Interviewer: The target is a carrier domain-containing protein from Streptomyces, with this sequence: MHSDRSGHVGPWEQRFEDLVLGVLPQHSRHAPLDPALDLKTAGLDSMATVELLVRLEEAYGVDFPDATLSGETFATPAALWRVLAAQRADDAVTSEGEPTCAS

The starting design is this minibinder: NNNGGLSKKEVITIMEVYADLLEKDYKKGDLKAMRKRIDELLDIVEKYGMPDNLRRFLEWFKRAVERKDIKMVGKKVKAFKYYLKLERQ

Co-folded model of the target and the binder:
């Protein structure tokens, strides 16, 4: 039995859903994670936002550039996943997008 | 209120200076300087009674620097700057 999409609603895998729900207070942990859930209203405060960021970067092996860390990035799971998915593709292609030496 | 003569706003401003220094150190690959900055930040957190979850974040940050995990260190710099931006709101 193969689990290629699981029971969640968004375009993500179960790992993403678990990480997002894991930083929310228990009363907001409603599976399946709604792609349009207002994360701030659900309890994603400043430190929970930072914790989620670091956990996602660690779990997915990605790096979120400063330009991607706007107030909109953490507004909803869909917005966050879109930014994460883009960074996965970018980091998989290159570790450094721009040269740091004149050569 | 009274936390050694500095307001919460002033403490955040000091931390923003450290965040800028950490970013510069990171771009230069100067992990020794970064470790020193984080130790000083940890002292500030204790002196001014900042939240325990910020203390834990800085401890994790320091661990990443000690392990020379360059990518994680960069992630922590960005995360710290973002935290300070959120706190200033």
């Amino acid at each position: 039995m193969h689990s290629d999409r699981s029971g969640h609603v968004g375009p993500w895998e179960q790992r993403f859903e678990d990480l997002v729900l894991g930083v929310l207070p228990q009363h907001s942990r409603h599976a399946p994670l709604d792609p349009a859930l207002d994360l701030k209203t659900a309890g994603l405060d400043s430190m929970a936002t930072v914790e989620l960021l670091v956990r996602l970067e660690e779990a997915y092996g990605v790096d979120f550039p400063d330009a991607t860390l706007s107030g909109e990035t953490f507004a909803t799971p869909a917005a966050l996943w879109r930014v994460l998915a883009a960074q996965r593709a970018d980091d998989a292609v290159t570790s450094e997008g721009e040269p740091t030496c004149a050569s | 209120n009274n936390n050694g003569g500095l307001s919460k706003k002033e403490v955040i401003t000091i931390m923003e200076v450290y965040a800028d220094l950490l970013e510069k150190d990171y771009k230069k690959g100067d992990l020794k300087a970064m470790r020193k900055r984080i130790d000083e930040l940890l002292d500030i957190v204790e002196k001014y009674g900042m939240p325990d979850n910020l203390r834990r974040f800085l401890e994790w940050f320091k661990r990443a620097v000690e392990r020379k995990d360059i990518k994680m260190v960069g992630k922590k710099v960005k995360a710290f700057k973002y935290y300070l931006k959120l706190e200033r709101q």

All structures and outcomes here are model-based predictions, untested by experiment.

How does the N53S candidate fare against the target compared with the starting design?

Designer: It is predicted to fare better, so it becomes the parent, the design that further edits build on. Asn53, in the binder's third helix, rests against the target's Met47, and the smaller serine keeps that contact. Elsewhere, binder Lys78 gains a salt bridge to target Glu57. A shorter side chain may let the binder settle into a position that allows this charge pair.

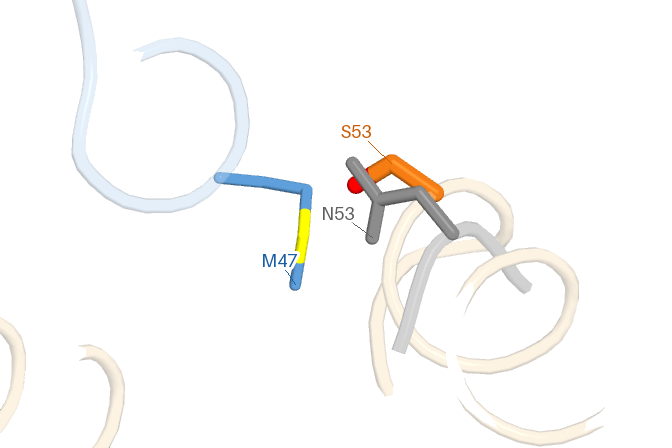
N53S beside target Met47, with the old side chain in gray, the new one in orange and the target in blue. Here and below, any dashes link polar atoms that lie close in one sampled model; the description keeps to bonds found in a majority of the models.

Interviewer: How does E87D compare with this parent in affinity?

Designer: Its predicted affinity falls far short, so Glu87 stays. From the binder's fourth helix, this glutamate lies against the target's Ser46 and hydrogen-bonds to it. With aspartate, the binder has no reliable placement on the target. The charge is unchanged but the side chain is one methylene shorter, which suggests that reach matters here.

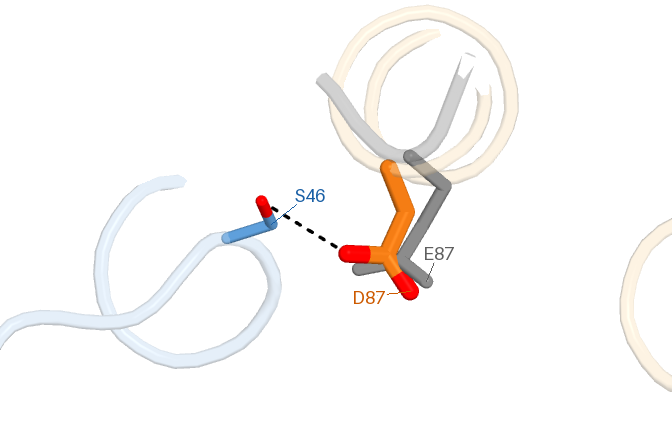
The binder's E87D edit, shown with target Ser46.

Interviewer: Tell me whether K76Y raises binding.

Designer: It does in the prediction, and the parent becomes N53S+K76Y. Lys76, in the binder's fourth helix, only grazes the target's Val54, and the tyrosine makes no consistent contact in this candidate. An aromatic ring may suit the surroundings of a nonpolar valine better than a charge does, but the contacts don't explain the gain.

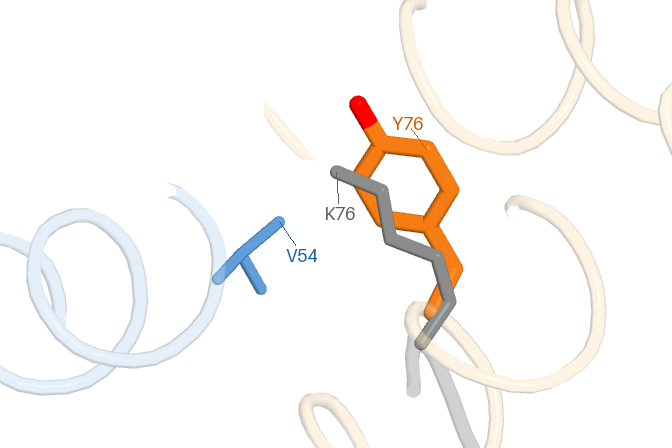
The binder's K76Y edit, shown with target Val54.

Interviewer: Does Y83W bring about stronger binding than the parent's?

Designer: No, modelled binding weakens sharply, and the edit is dropped. Tyr83, also in the binder's fourth helix, sits against the target's Ser46, Met47 and Val50. Tryptophan keeps Ser46 and Met47 and adds a hydrogen bond to the serine, but loses Val50. Binder Arg56 also gains a salt bridge to target Glu51. The larger ring probably fits this patch poorly, at a cost the new polar contacts cannot repay.

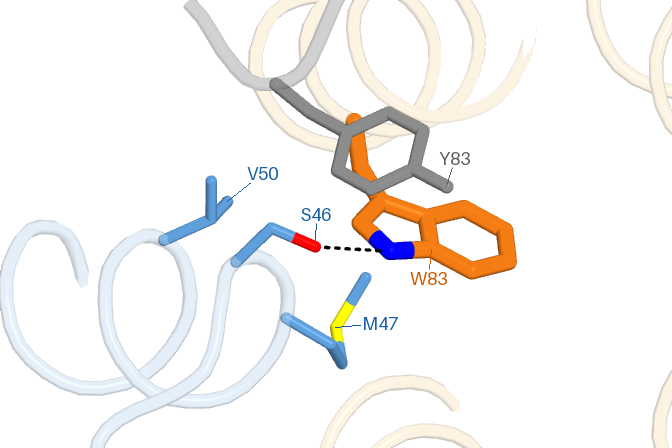
Y83W on the binder, with target Ser46, Met47 and Val50.

Interviewer: How does Y83H fare against the parent?

Designer: It is predicted to fare far worse, so the parent stands. Histidine touches the same target residues as tyrosine and hydrogen-bonds to Ser46, but the interface changes around it. Binder Ser53 picks up target Asp45 and Ala48, and binder Phe57 meets target Glu51. Meanwhile, binder Lys78 loses its salt bridge to target Glu57 and its hydrogen bond to the backbone of target Phe64, and binder Leu86 leaves target Thr49. The smaller, more polar ring seems to shift the binder at the expense of its fourth helix.

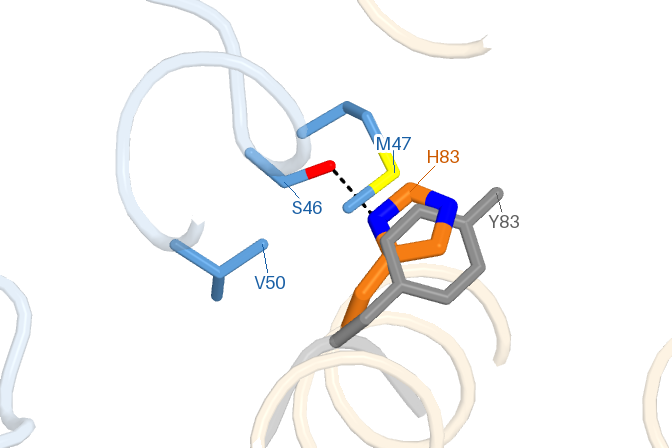
Y83H on the binder, with target Ser46, Met47 and Val50.

Interviewer: I would like to know how E87Y compares with the parent in affinity.

Designer: It is expected to fall well below the parent and is not kept. Where binder Glu87 hydrogen-bonds to target Ser46, tyrosine leaves the whole binding arrangement uncertain. Its hydroxyl can form hydrogen bonds, but sits on a bulky, rigid, uncharged ring. Taken with aspartate, this suggests that the position needs both a carboxylate and enough flexible length to place it.

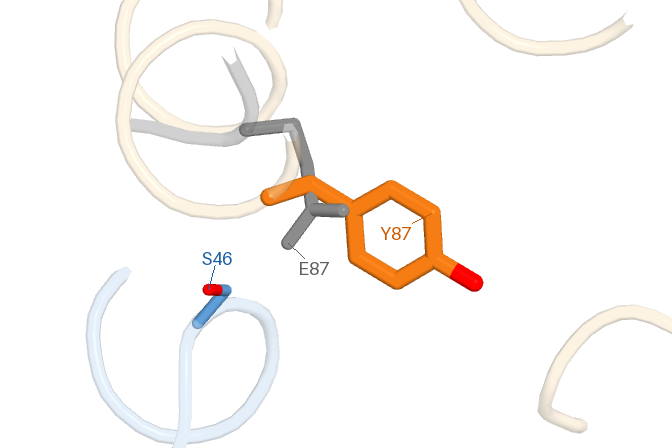
The binder's E87Y edit, shown with target Ser46.

Interviewer: Say whether Y83V raises binding.

Designer: It doesn't; it greatly lowers predicted binding, and tyrosine stays. No dependable complex emerges, so there are no new contacts to compare. Valine is nonpolar, but probably too short to cover the target's Ser46, Met47 and Val50 as the ring does. It also branches right next to the backbone, which helices tend to disfavor.

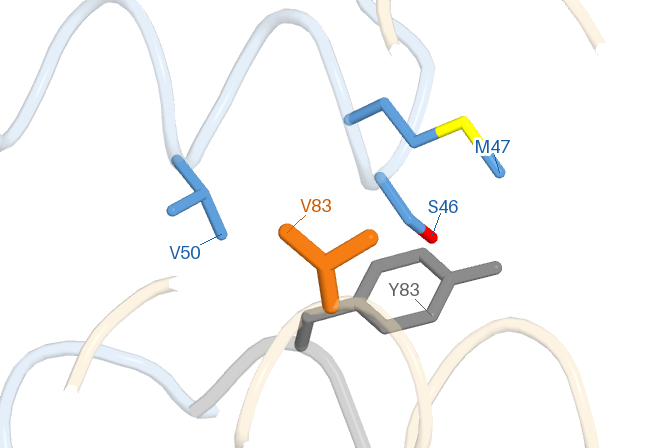
Y83V on the binder, with target Ser46, Met47 and Val50.

Interviewer: Does A79I give stronger binding than the parent's?

Designer: No, computed binding is much weaker, so Ala79 remains. This alanine in the binder's fourth helix just brushes the target's Val50 and Val54. Those nonpolar neighbors might seem to invite a larger hydrophobic group, yet the isoleucine candidate finds no convincing way to dock. My inference is that the helices come close here and the extra bulk holds them apart.

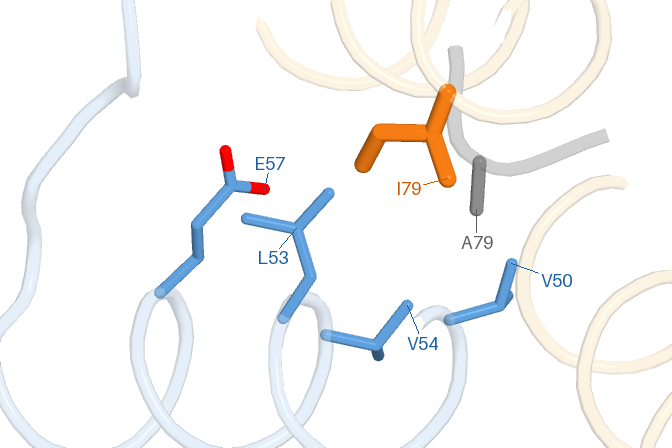
A79I on the binder, with target Val50, Leu53, Val54 and Glu57.

Interviewer: How does Y83K fare against the parent?

Designer: Far worse, by prediction, and it is set aside. The binder can no longer be placed with confidence. Lysine puts a flexible, charged chain where the tyrosine ring meets the target's Ser46, Met47 and Val50. That largely nonpolar patch has no opposite charge, so burying a lysine there is likely to be costly.

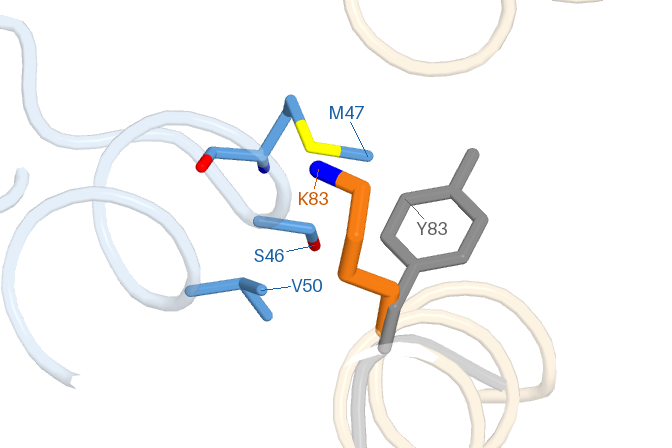
The Y83K candidate laid onto the parent's pose, with target Ser46, Met47 and Val50.

Interviewer: How does the affinity of D25E compare with the parent's?

Designer: The two match closely in the prediction, and the parent is unchanged. Position 25 lies in the binder's first helix, where neither aspartate nor glutamate holds any lasting contact with the target. Keeping the charge at a site away from the interface plausibly changes little.

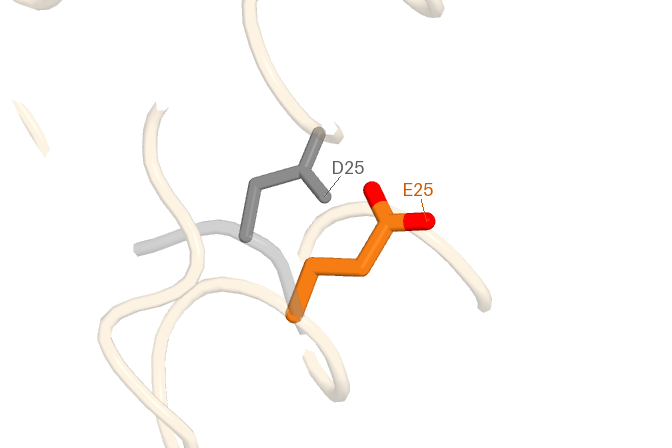
D25E on the binder, with no target residue near enough to draw.

Interviewer: Tell me whether Y83I raises binding.

Designer: It doesn't; predicted binding drops steeply, and the edit is discarded. Tyrosine's fit against target Ser46, Met47 and Val50 gives way to a complex with no trustworthy arrangement. Isoleucine is larger than valine but branches at the same point, so adding a carbon apparently doesn't make up for the shape.

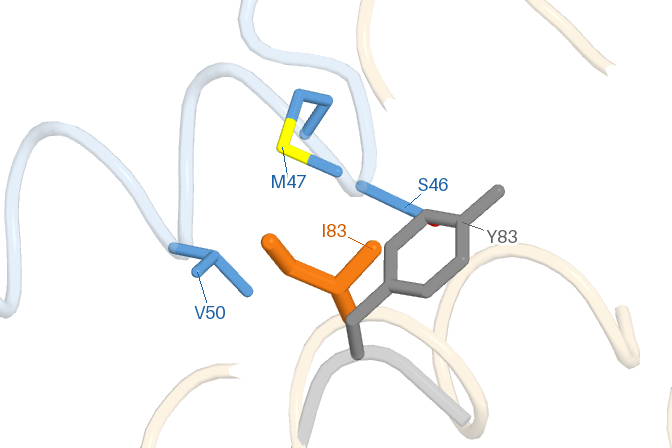
The Y83I candidate overlaid on the parent's pose, with target Ser46, Met47 and Val50.

Interviewer: Does Y83L lead to stronger binding than the parent's?

Designer: No, modelled binding weakens, though less severely than with the other replacements, and Tyr83 is retained. Leucine still lies against the target's Ser46 and Val50 but loses Met47. It suits a helix and branches farther out than isoleucine, which may let it fill part of the space the ring occupies.

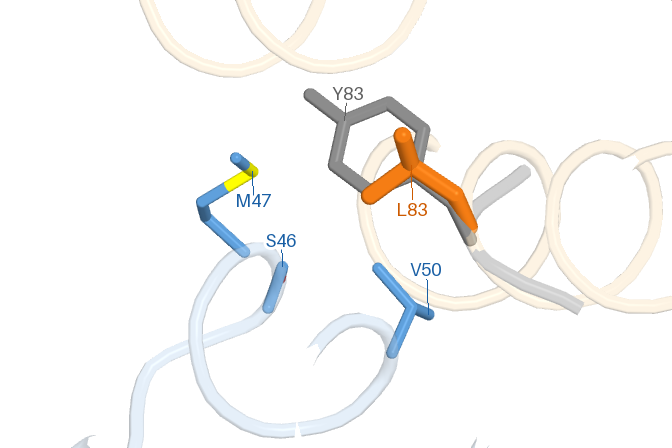
Y83L on the binder, with target Ser46, Met47 and Val50.

Interviewer: How does F57Y fare compared with the parent?

Designer: It is predicted to fare worse, so Phe57 stays. From the binder's third helix, the phenylalanine leans on the target's Met47. Tyrosine keeps that contact and also reaches target Val50, so the contacts alone don't account for the loss. One possibility is that its hydroxyl gives up water near these nonpolar residues without finding a new partner.

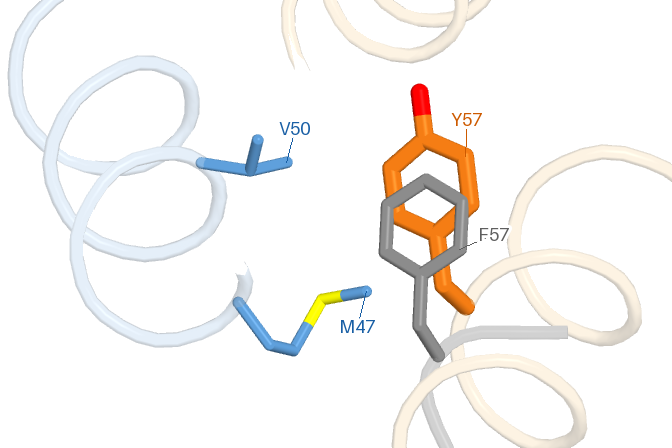
F57Y on the binder, with target Met47 and Val50.

Interviewer: I would like to know how K75R compares with the parent in affinity.

Designer: Its predicted affinity is far higher, and the parent becomes N53S+K75R+K76Y. Before the edit, Lys75 in the binder's fourth helix forms a salt bridge with target Glu57. Arginine instead lies along Glu57, hydrogen-bonds to the target's backbone at Glu57 and Val62, and forms a salt bridge with target Asp63. Its flat guanidinium group keeps the positive charge and donates hydrogen bonds across a wider span. That probably suits this acidic spot, where a target helix gives way to a loop and backbone carbonyls are available.

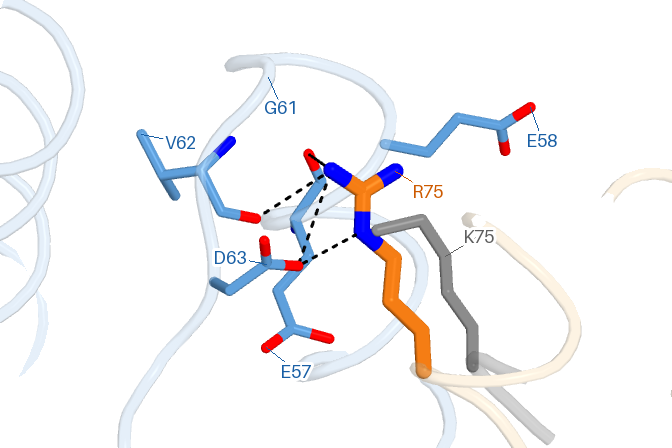
K75R on the binder, with target Glu57, Glu58, Gly61, Val62 and Asp63.

Interviewer: Say whether Y82V raises binding.

Designer: It doesn't; it lowers computed binding and is not carried forward. Tyr82, in the binder's fourth helix, nestles among the target's Val50, Leu69, Ser70 and Phe74 and hydrogen-bonds to the backbone of Ser70. Valine keeps only Val50. The likely cost is losing both the ring's broad surface and the polar link to the target's loop.

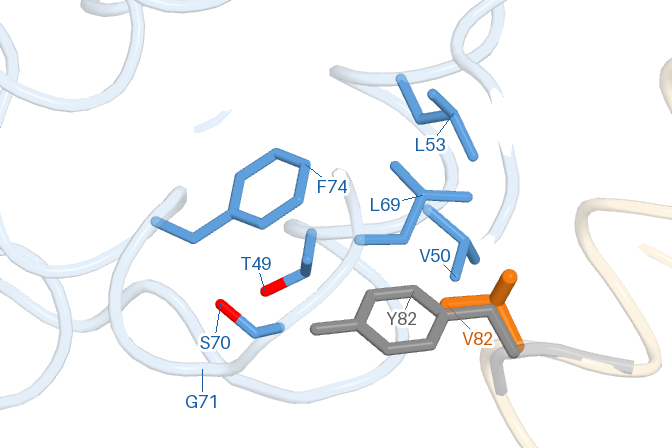
Y82V on the binder, with target residues including Val50, Leu69, Ser70 and Phe74.

Interviewer: Does A33G bring about stronger binding than the parent's?

Designer: No; predicted binding is about the same, and Ala33 stays. It sits in the binder's second helix, and neither it nor glycine engages the target steadily. Glycine can loosen a helix, but no clear penalty shows here.

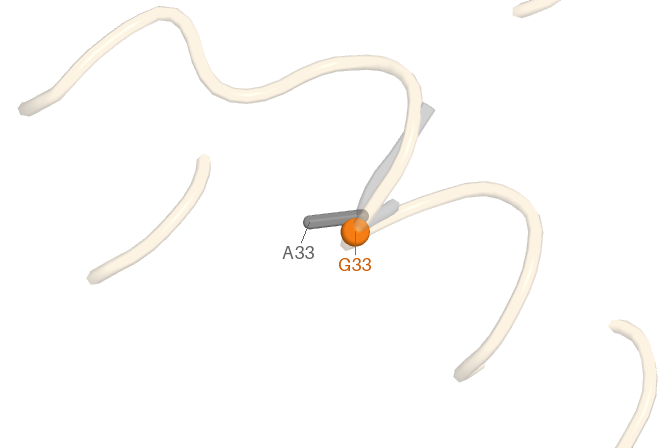
A33G on the binder, with no target residue close enough to show.

Interviewer: Which design comes out best overall?

Designer: N53S+K75R+K76Y, which is predicted to be far better than the starting design and has a confidently modelled interface. Its sequence is: NNNGGLSKKEVITIMEVYADLLEKDYKKGDLKAMRKRIDELLDIVEKYGMPDSLRRFLEWFKRAVERKDIKMVGRYVKAFKYYLKLERQ

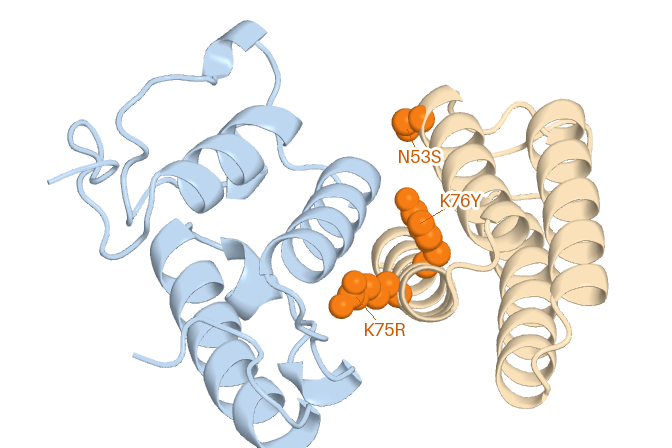
The final complex, with the target in pale blue, the binder in pale orange and the side chains changed by N53S+K75R+K76Y as orange spheres.

Interviewer: What does this target want from a binder?

Designer: The predictions favor an interface carried mainly by the binder's fourth helix, with aromatic rings between polar anchors. Binder Tyr83 covers target Ser46, Met47 and Val50, while binder Tyr82 reaches target Leu69, Ser70 and Phe74. At one end, positive side chains meet the target's acids and backbone: Arg75 pairs with target Asp63, and Lys78 with target Glu57. At the other, binder Glu87 hydrogen-bonds to target Ser46, and binder Leu86 rests on that serine and Thr49.

Around this core, they favor a small serine at binder position 53, with nonpolar Leu54 and Phe57 joining it against target Met47. They also favor tyrosine at binder position 76, which does touch target Val54 in the final complex.

On the binder, the predictions argue against isoleucine's bulk at 79, an added hydroxyl at 57, shrinking Tyr82, and a shorter or aromatic side chain at 87. At 83, every replacement tried does worse than tyrosine, even those that add a hydrogen bond, so a new contact seems worth having only when the surrounding fit survives.